Mutating a minibinder against an RNase H type-1 domain-containing protein

The target is an RNase H type-1 domain-containing protein from Alkalibacterium.

Target sequence: MLKIYSDAAVSPKEKIAGAGLVIVGEDLYEQLSIPLSSIKDNHLAELIAFSHAVNWPIEQQRTDEWTIFHTDSQLVAEAIEKNHIKNSLYVEVFQSIMASLAHLSFYEIKWIPEKENKGADNLAKQALAKQRKSRK

Starting binder sequence: QDLEGLSLEEFLAELKRNPELSHLARAFERMRARGNPARNARILEKYPKSEHGRVIRIFIRFLEEEAAQ

Folding the sequences together gives this model.
Amino acid sequence: MLKIYSDAAVSPKEKIAGAGLVIVGEDLYEQLSIPLSSIKDNHLAELIAFSHAVNWPIEQQRTDEWTIFHTDSQLVAEAIEKNHIKNSLYVEVFQSIMASLAHLSFYEIKWIPEKENKGADNLAKQALAKQRKSRK
Amino acid sequence: QDLEGLSLEEFLAELKRNPELSHLARAFERMRARGNPARNARILEKYPKSEHGRVIRIFIRFLEEEAAQ
Repeated sequence: MLKIYSDAAVSPKEKIAGAGLVIVGEDLYEQLSIPLSSIKDNHLAELIAFSHAVNWPIEQQRTDEWTIFHTDSQLVAEAIEKNHIKNSLYVEVFQSIMASLAHLSFYEIKWIPEKENKGADNLAKQALAKQRKSRK
Repeated sequence: QDLEGLSLEEFLAELKRNPELSHLARAFERMRARGNPARNARILEKYPKSEHGRVIRIFIRFLEEEAAQ
């Protein structure tokens, strides 16, 4: 069983973002901090962070393992549940997520409150902060 | 509730009424919709003693019944 947490942090004025992933398995604990450049939209950043979460088990060749994705984005959780997203800005990344999910044999998408996603939030903020430092 | 006596449709509907299990019910629906019930049952056989192991075992039974048809 894999439990994967994803979150994004955005600075709209600076047009930068960061993604954070926490991946928990039986003998596994991974933390990823991923810079996301040229993004100011918080929903787009959340979708991109979630796409990294979905791609991780594919890249690790662990597609038959029961995987539980956790997000504090209602948009992400609802879009996947309904297999639909209204805003054309998000359609391309959403379709990529759905195509990737089709490789997984058994998965759940759980919405969680932000207070329960602090690990991924901190990693996303670290990625964001590193971009600010490098831009000085 | 007696989940073992329900039909597959009734079983999934009952799980959806429980907020802690609704996302698992959706996962069962997605897995079943892809077909290959024998392979799906083998994938899930590792989890009968895990969190929600009872509902996993019930769903495996439905997959095995479907595979036998």

All structures and outcomes here are computed, so they are plausible predictions that no measurement has confirmed.

What does Gly35Asn do to the starting binder, our first baseline, where this loop glycine makes no lasting contact with the target? The mutation is predicted to destabilize the complex greatly. The binder can no longer be placed reliably on the target. Contacts do not explain this, though the loop may need a backbone shape that glycine adopts most easily.

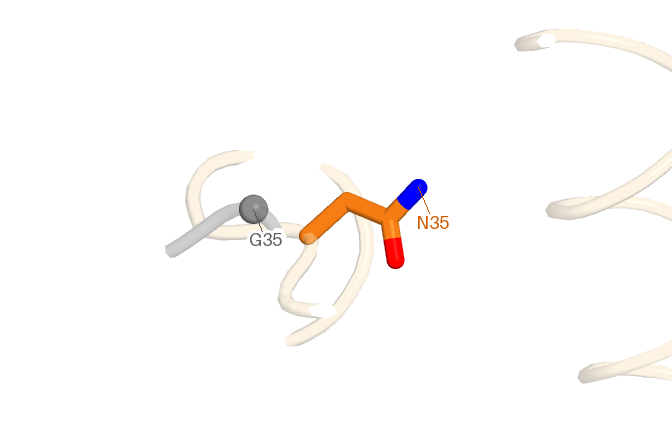
Gly35Asn, with the old residue in gray and the new in orange; target residues, blue in close-ups, are too distant to appear here. Throughout, dashed lines are the polar contacts of just the one model drawn; the discussion ignores those that don't recur across predictions.

Arg30, in the binder's second helix, lies against target Tyr107 and hydrogen bonds to both its backbone and its side chain. How does Arg30Val fare? It is predicted to weaken binding. Valine still touches Tyr107, but its side chain cannot form hydrogen bonds. Binder Arg34 gains a hydrogen bond to the backbone of target Leu101 and a contact with target Ala102, apparently too little to compensate.

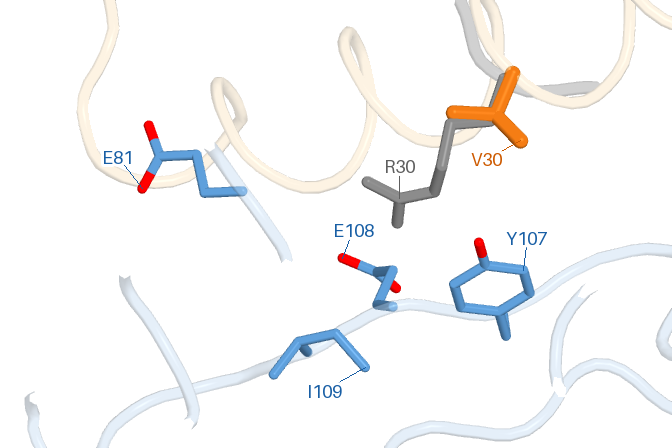
Arg30Val, with target Glu81, Tyr107, Glu108 and Ile109.

What if Arg30Trp replaces that same partner of target Tyr107 with a large aromatic ring? This step is predicted to weaken binding severely, and no dependable bound arrangement emerges. A rigid indole probably cannot reproduce the reach and hydrogen bonding of arginine, and its bulk may be hard to accommodate.

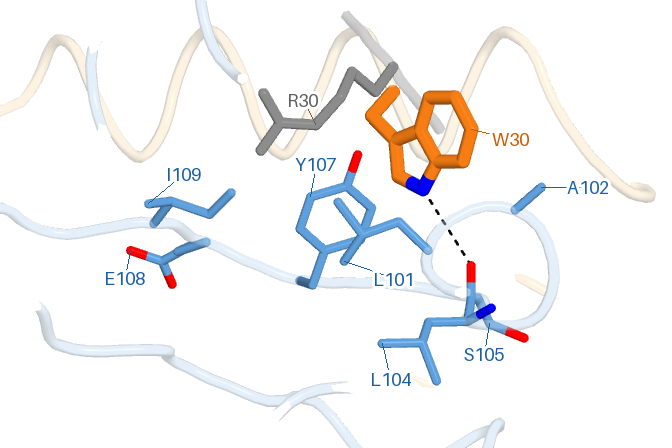
Arg30Trp, with nearby target residues including Leu101, Leu104 and Tyr107.

Binder Leu24, also in the second helix, nestles against target Trp66, Phe106 and Glu108. What follows from Leu24Tyr? The mutation is predicted to destabilize the complex strongly. The binder's position becomes uncertain, which suggests that the longer, hydroxyl-tipped ring does not fit the space leucine fills.

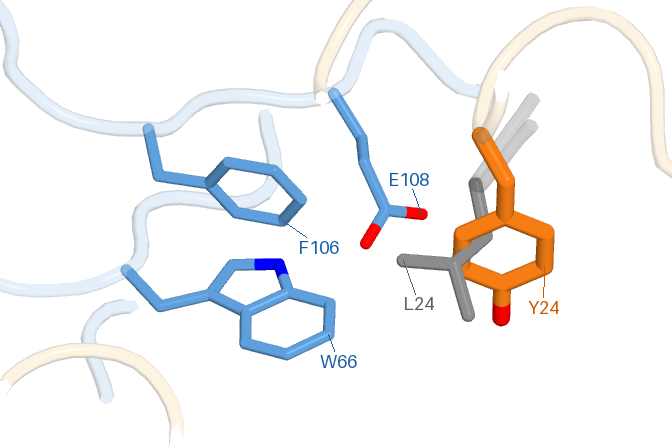
Leu24Tyr, with target Trp66, Phe106 and Glu108.

One turn along the helix, binder Phe28 rests on Phe106, in a strand of the target. How does the complex respond to Phe28Val? Predicted binding is much weaker, and the binder finds no convincing placement. Valine is still hydrophobic, but it is probably too short to reach Phe106, and its branching near the backbone suits a helix less well.

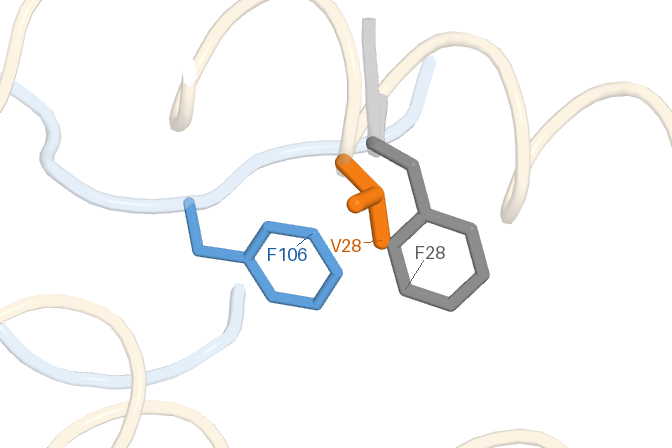
Phe28Val, with target Phe106.

What about Tyr47Met, at a binder loop residue that leans on target Trp66 and hydrogen bonds to its backbone? This step is predicted to destabilize the complex sharply. The resulting structure is too uncertain to assign new contacts. Methionine has neither a ring nor a hydroxyl, so it likely gives up both the flat packing surface and the polar anchor.

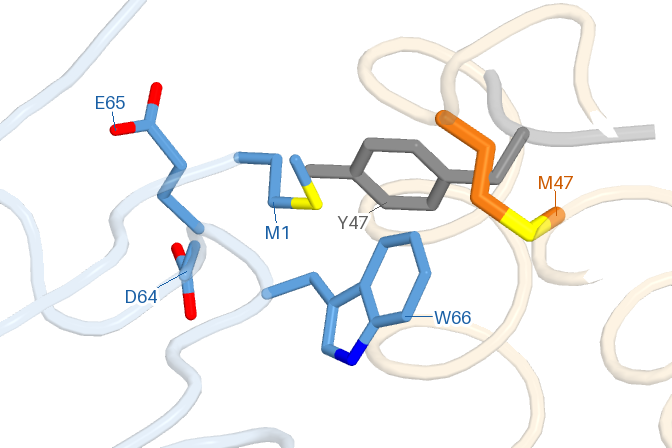
Tyr47Met, with target Met1, Asp64, Glu65 and Trp66.

Back in the second helix, binder Arg26 lies along Glu81, in a target helix, and forms a salt bridge with it. What does Arg26Tyr change? It is predicted to weaken binding by a wide margin. Tyrosine still touches Glu81, but the salt bridge is gone, and binder Leu24 loses contact with target Trp66. The positive charge appears to matter more here than simply covering the glutamate.

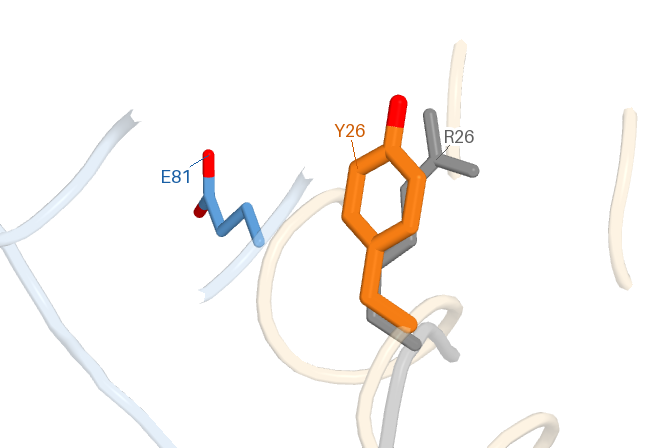
Arg26Tyr, with target Glu81.

Ser50, in a binder loop, only grazes target Trp66. Where does Ser50Lys lead? The modelled complex is far less stable. Lysine makes no lasting contact with the target, although binder Tyr47 gains one with target Glu65. These small shifts do not account for so large an effect.

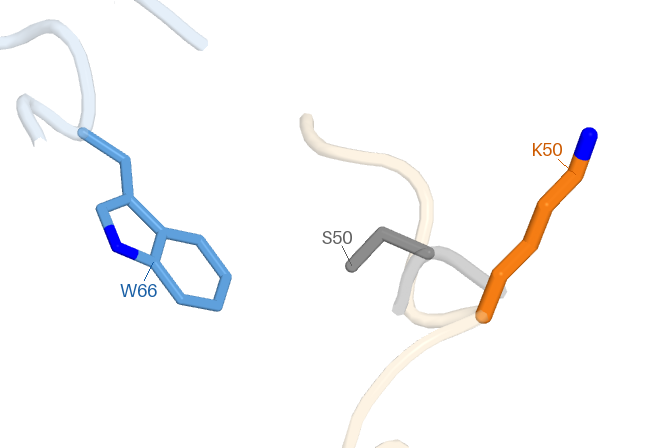
Ser50Lys, with target Trp66.

Arg34, at the end of the binder's second helix, hydrogen bonds to the backbone of target Leu104. What is the effect of Arg34Gln? The mutation is predicted to weaken binding. Glutamine keeps that hydrogen bond, so the contacts leave the result unexplained. Arginine's charge or extra length may contribute.

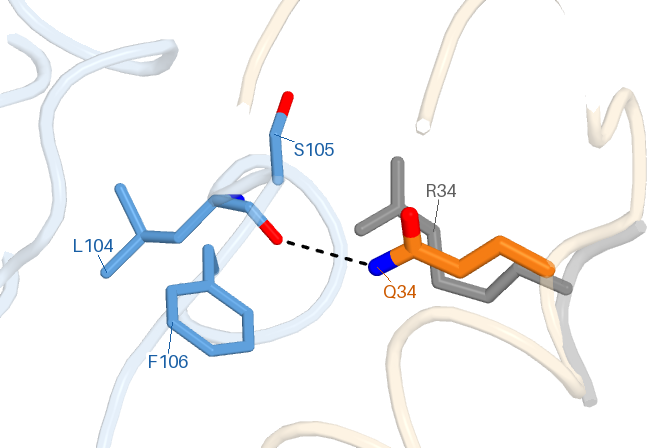
Arg34Gln, with target Leu104, Ser105 and Phe106.

From the third helix, binder Leu44 presses against target Phe106. How does Leu44Ala compare with the baseline? It is predicted to destabilize the complex greatly, leaving no well-defined way for the two proteins to meet. Trimming leucine to a methyl group probably opens a gap beside Phe106 and may also loosen the binder's own core.

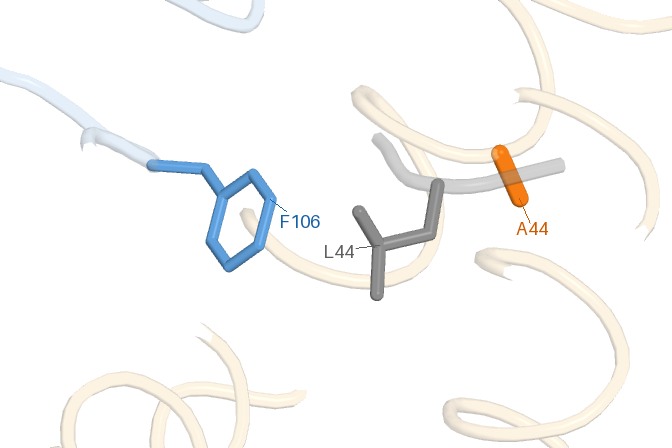
Leu44Ala, with target Phe106.

What happens with Lys46Arg, at a binder loop position that has no persistent contact with the target? This step is predicted to stabilize the complex, and it is carried forward as the new baseline. Arginine brushes Asp64 and Glu65 in a target loop. Its broad guanidinium group may engage this acidic pair more readily than lysine's amine, although such light contact makes the explanation tentative.

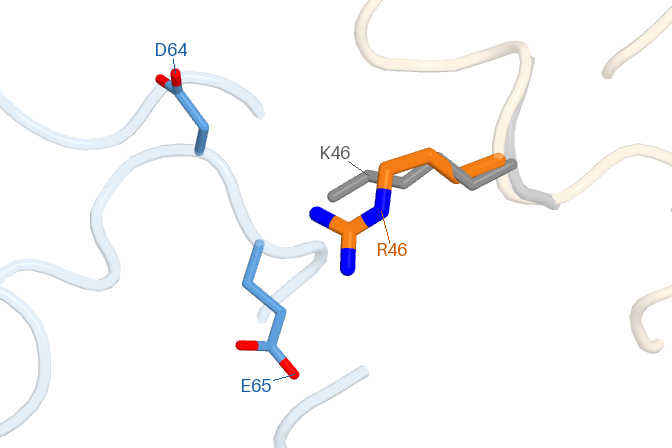
Lys46Arg, with target Asp64 and Glu65.

With Arg46 in place, binder Gly35 still has no regular partner on the target. What does Gly35Asn do in this setting? Once again it is predicted to weaken binding greatly, and the binder's placement is unreliable. The same result on two baselines fits the idea that the loop itself needs glycine.

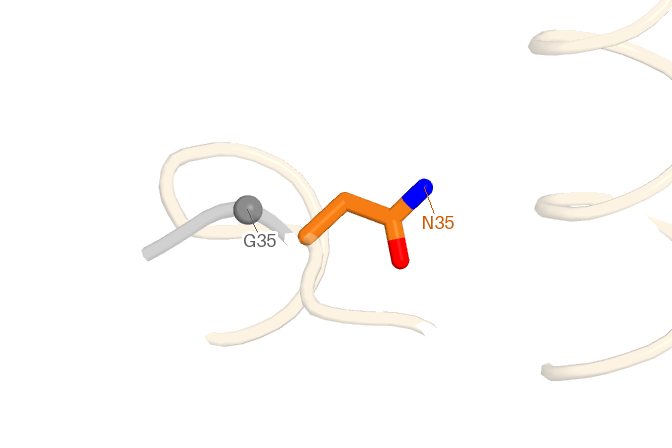
Gly35Asn, with no target residue near enough to be drawn.

Binder Met31, in the second helix, sits against target Phe106. How does Met31Ile turn out? A large loss of stability is predicted for the complex, with no trustworthy bound structure. Methionine's flexible, unbranched chain may mold around the aromatic ring in a way that the shorter, branched isoleucine cannot.

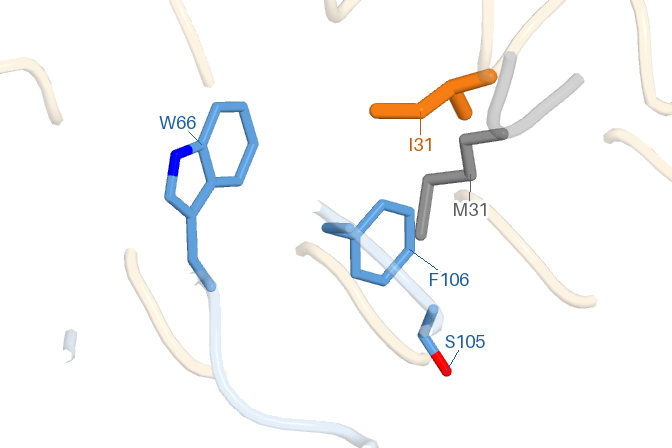
Met31Ile, with target Trp66, Ser105 and Phe106.

What of Arg30Lys, which puts a different positive side chain where the binder's arginine touches and hydrogen bonds to target Tyr107? It is predicted to weaken binding sharply. Lysine hardly reaches Tyr107 and makes no hydrogen bond to it. Binder His23 loses contact with target Lys110, binder Ile43 with target Asp64, and the backbone of binder Leu24 no longer hydrogen bonds to target Glu108, while binder Ser50 settles against target Trp66. Taken with valine and tryptophan, this suggests that the position needs arginine's particular hydrogen bonding geometry, which charge alone cannot supply.

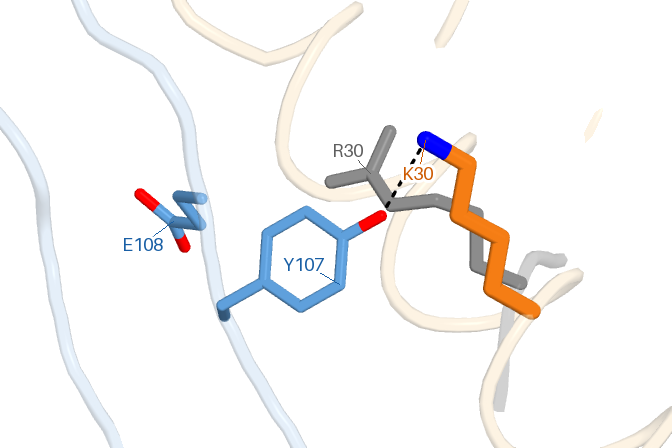
Arg30Lys, with target Tyr107 and Glu108.

In the baseline, His23 near the start of the binder's second helix rests against target Lys110. What comes of His23Thr? The mutation is predicted to strengthen binding, and it joins Lys46Arg in the baseline. Threonine hydrogen bonds to target Glu108 and Lys110 and also fits against Glu108. A hydroxyl can both donate and accept hydrogen bonds, which likely suits these oppositely charged neighbors on the target strand.

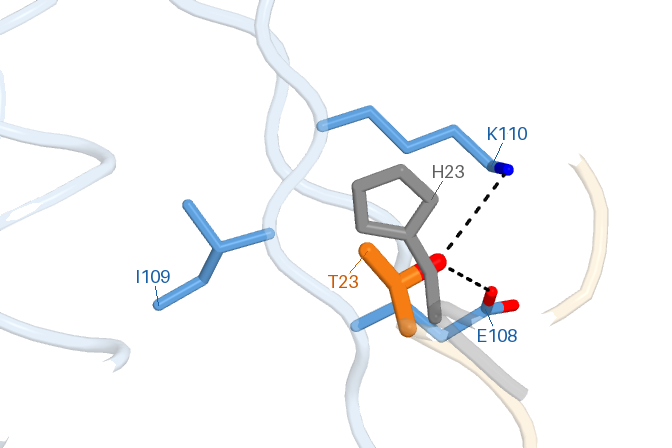
His23Thr, with target Glu108, Ile109 and Lys110.

Binder Ala27, midway along the second helix, touches target Phe106. What does Ala27Trp bring? This step is predicted to destabilize the complex severely. The binder has no clear position on the target, probably because a bulky ring at this spot keeps the helix from approaching the strand.

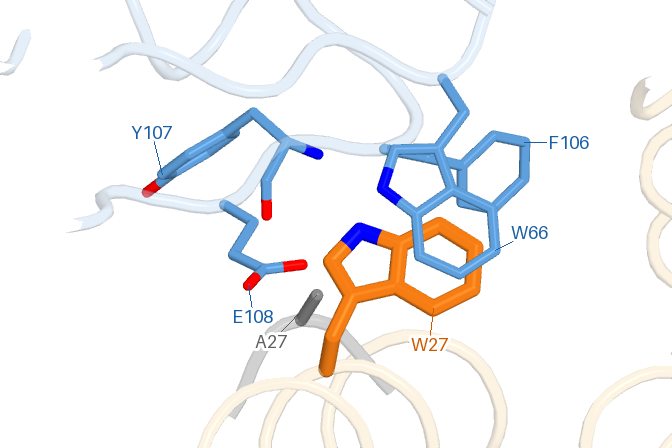
Ala27Trp, with target Trp66, Phe106, Tyr107 and Glu108.

The best design overall is His23Thr/Lys46Arg. It is predicted to bind much more strongly than the starting binder, and its interface is modelled with confidence.

Final binder sequence: QDLEGLSLEEFLAELKRNPELSTLARAFERMRARGNPARNARILERYPKSEHGRVIRIFIRFLEEEAAQ

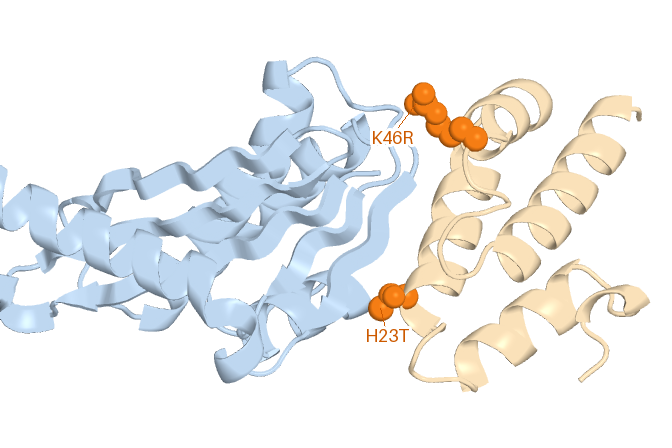
The whole final complex, with the target in pale blue, the binder in pale orange and the side chains of binder Thr23 and Arg46 as orange spheres.

The predictions favor a binder that fits a hydrophobic surface closely around target Phe106 and Trp66. Binder Leu24, Ala27, Phe28, Met31 and Leu44 surround Phe106, while binder Leu24, Tyr47 and the untested Ile56 cover Trp66. Shape appears to matter throughout: leucine at 24 and 44, a small residue at 27, an aromatic ring at 28, a flexible chain at 31, and at 47 a tyrosine that also hydrogen bonds to the target backbone.

Around that center, the predictions favor matched polar groups. These are binder Thr23 for target Glu108 and Lys110, binder Arg26 for target Glu81, and binder Arg30 for target Tyr107. Binder Arg46 is favored near target Asp64 and Glu65, where the untested binder Arg39 already forms a salt bridge with Asp64. The predictions also favor keeping binder Arg34 and Gly35, although neither is among the final interface contacts. They argue against adding bulk at binder positions 24 or 27, shrinking 28 or 44, removing the charge at 26 and placing lysine at 50, and even against the seemingly mild swaps Met31Ile and Arg30Lys.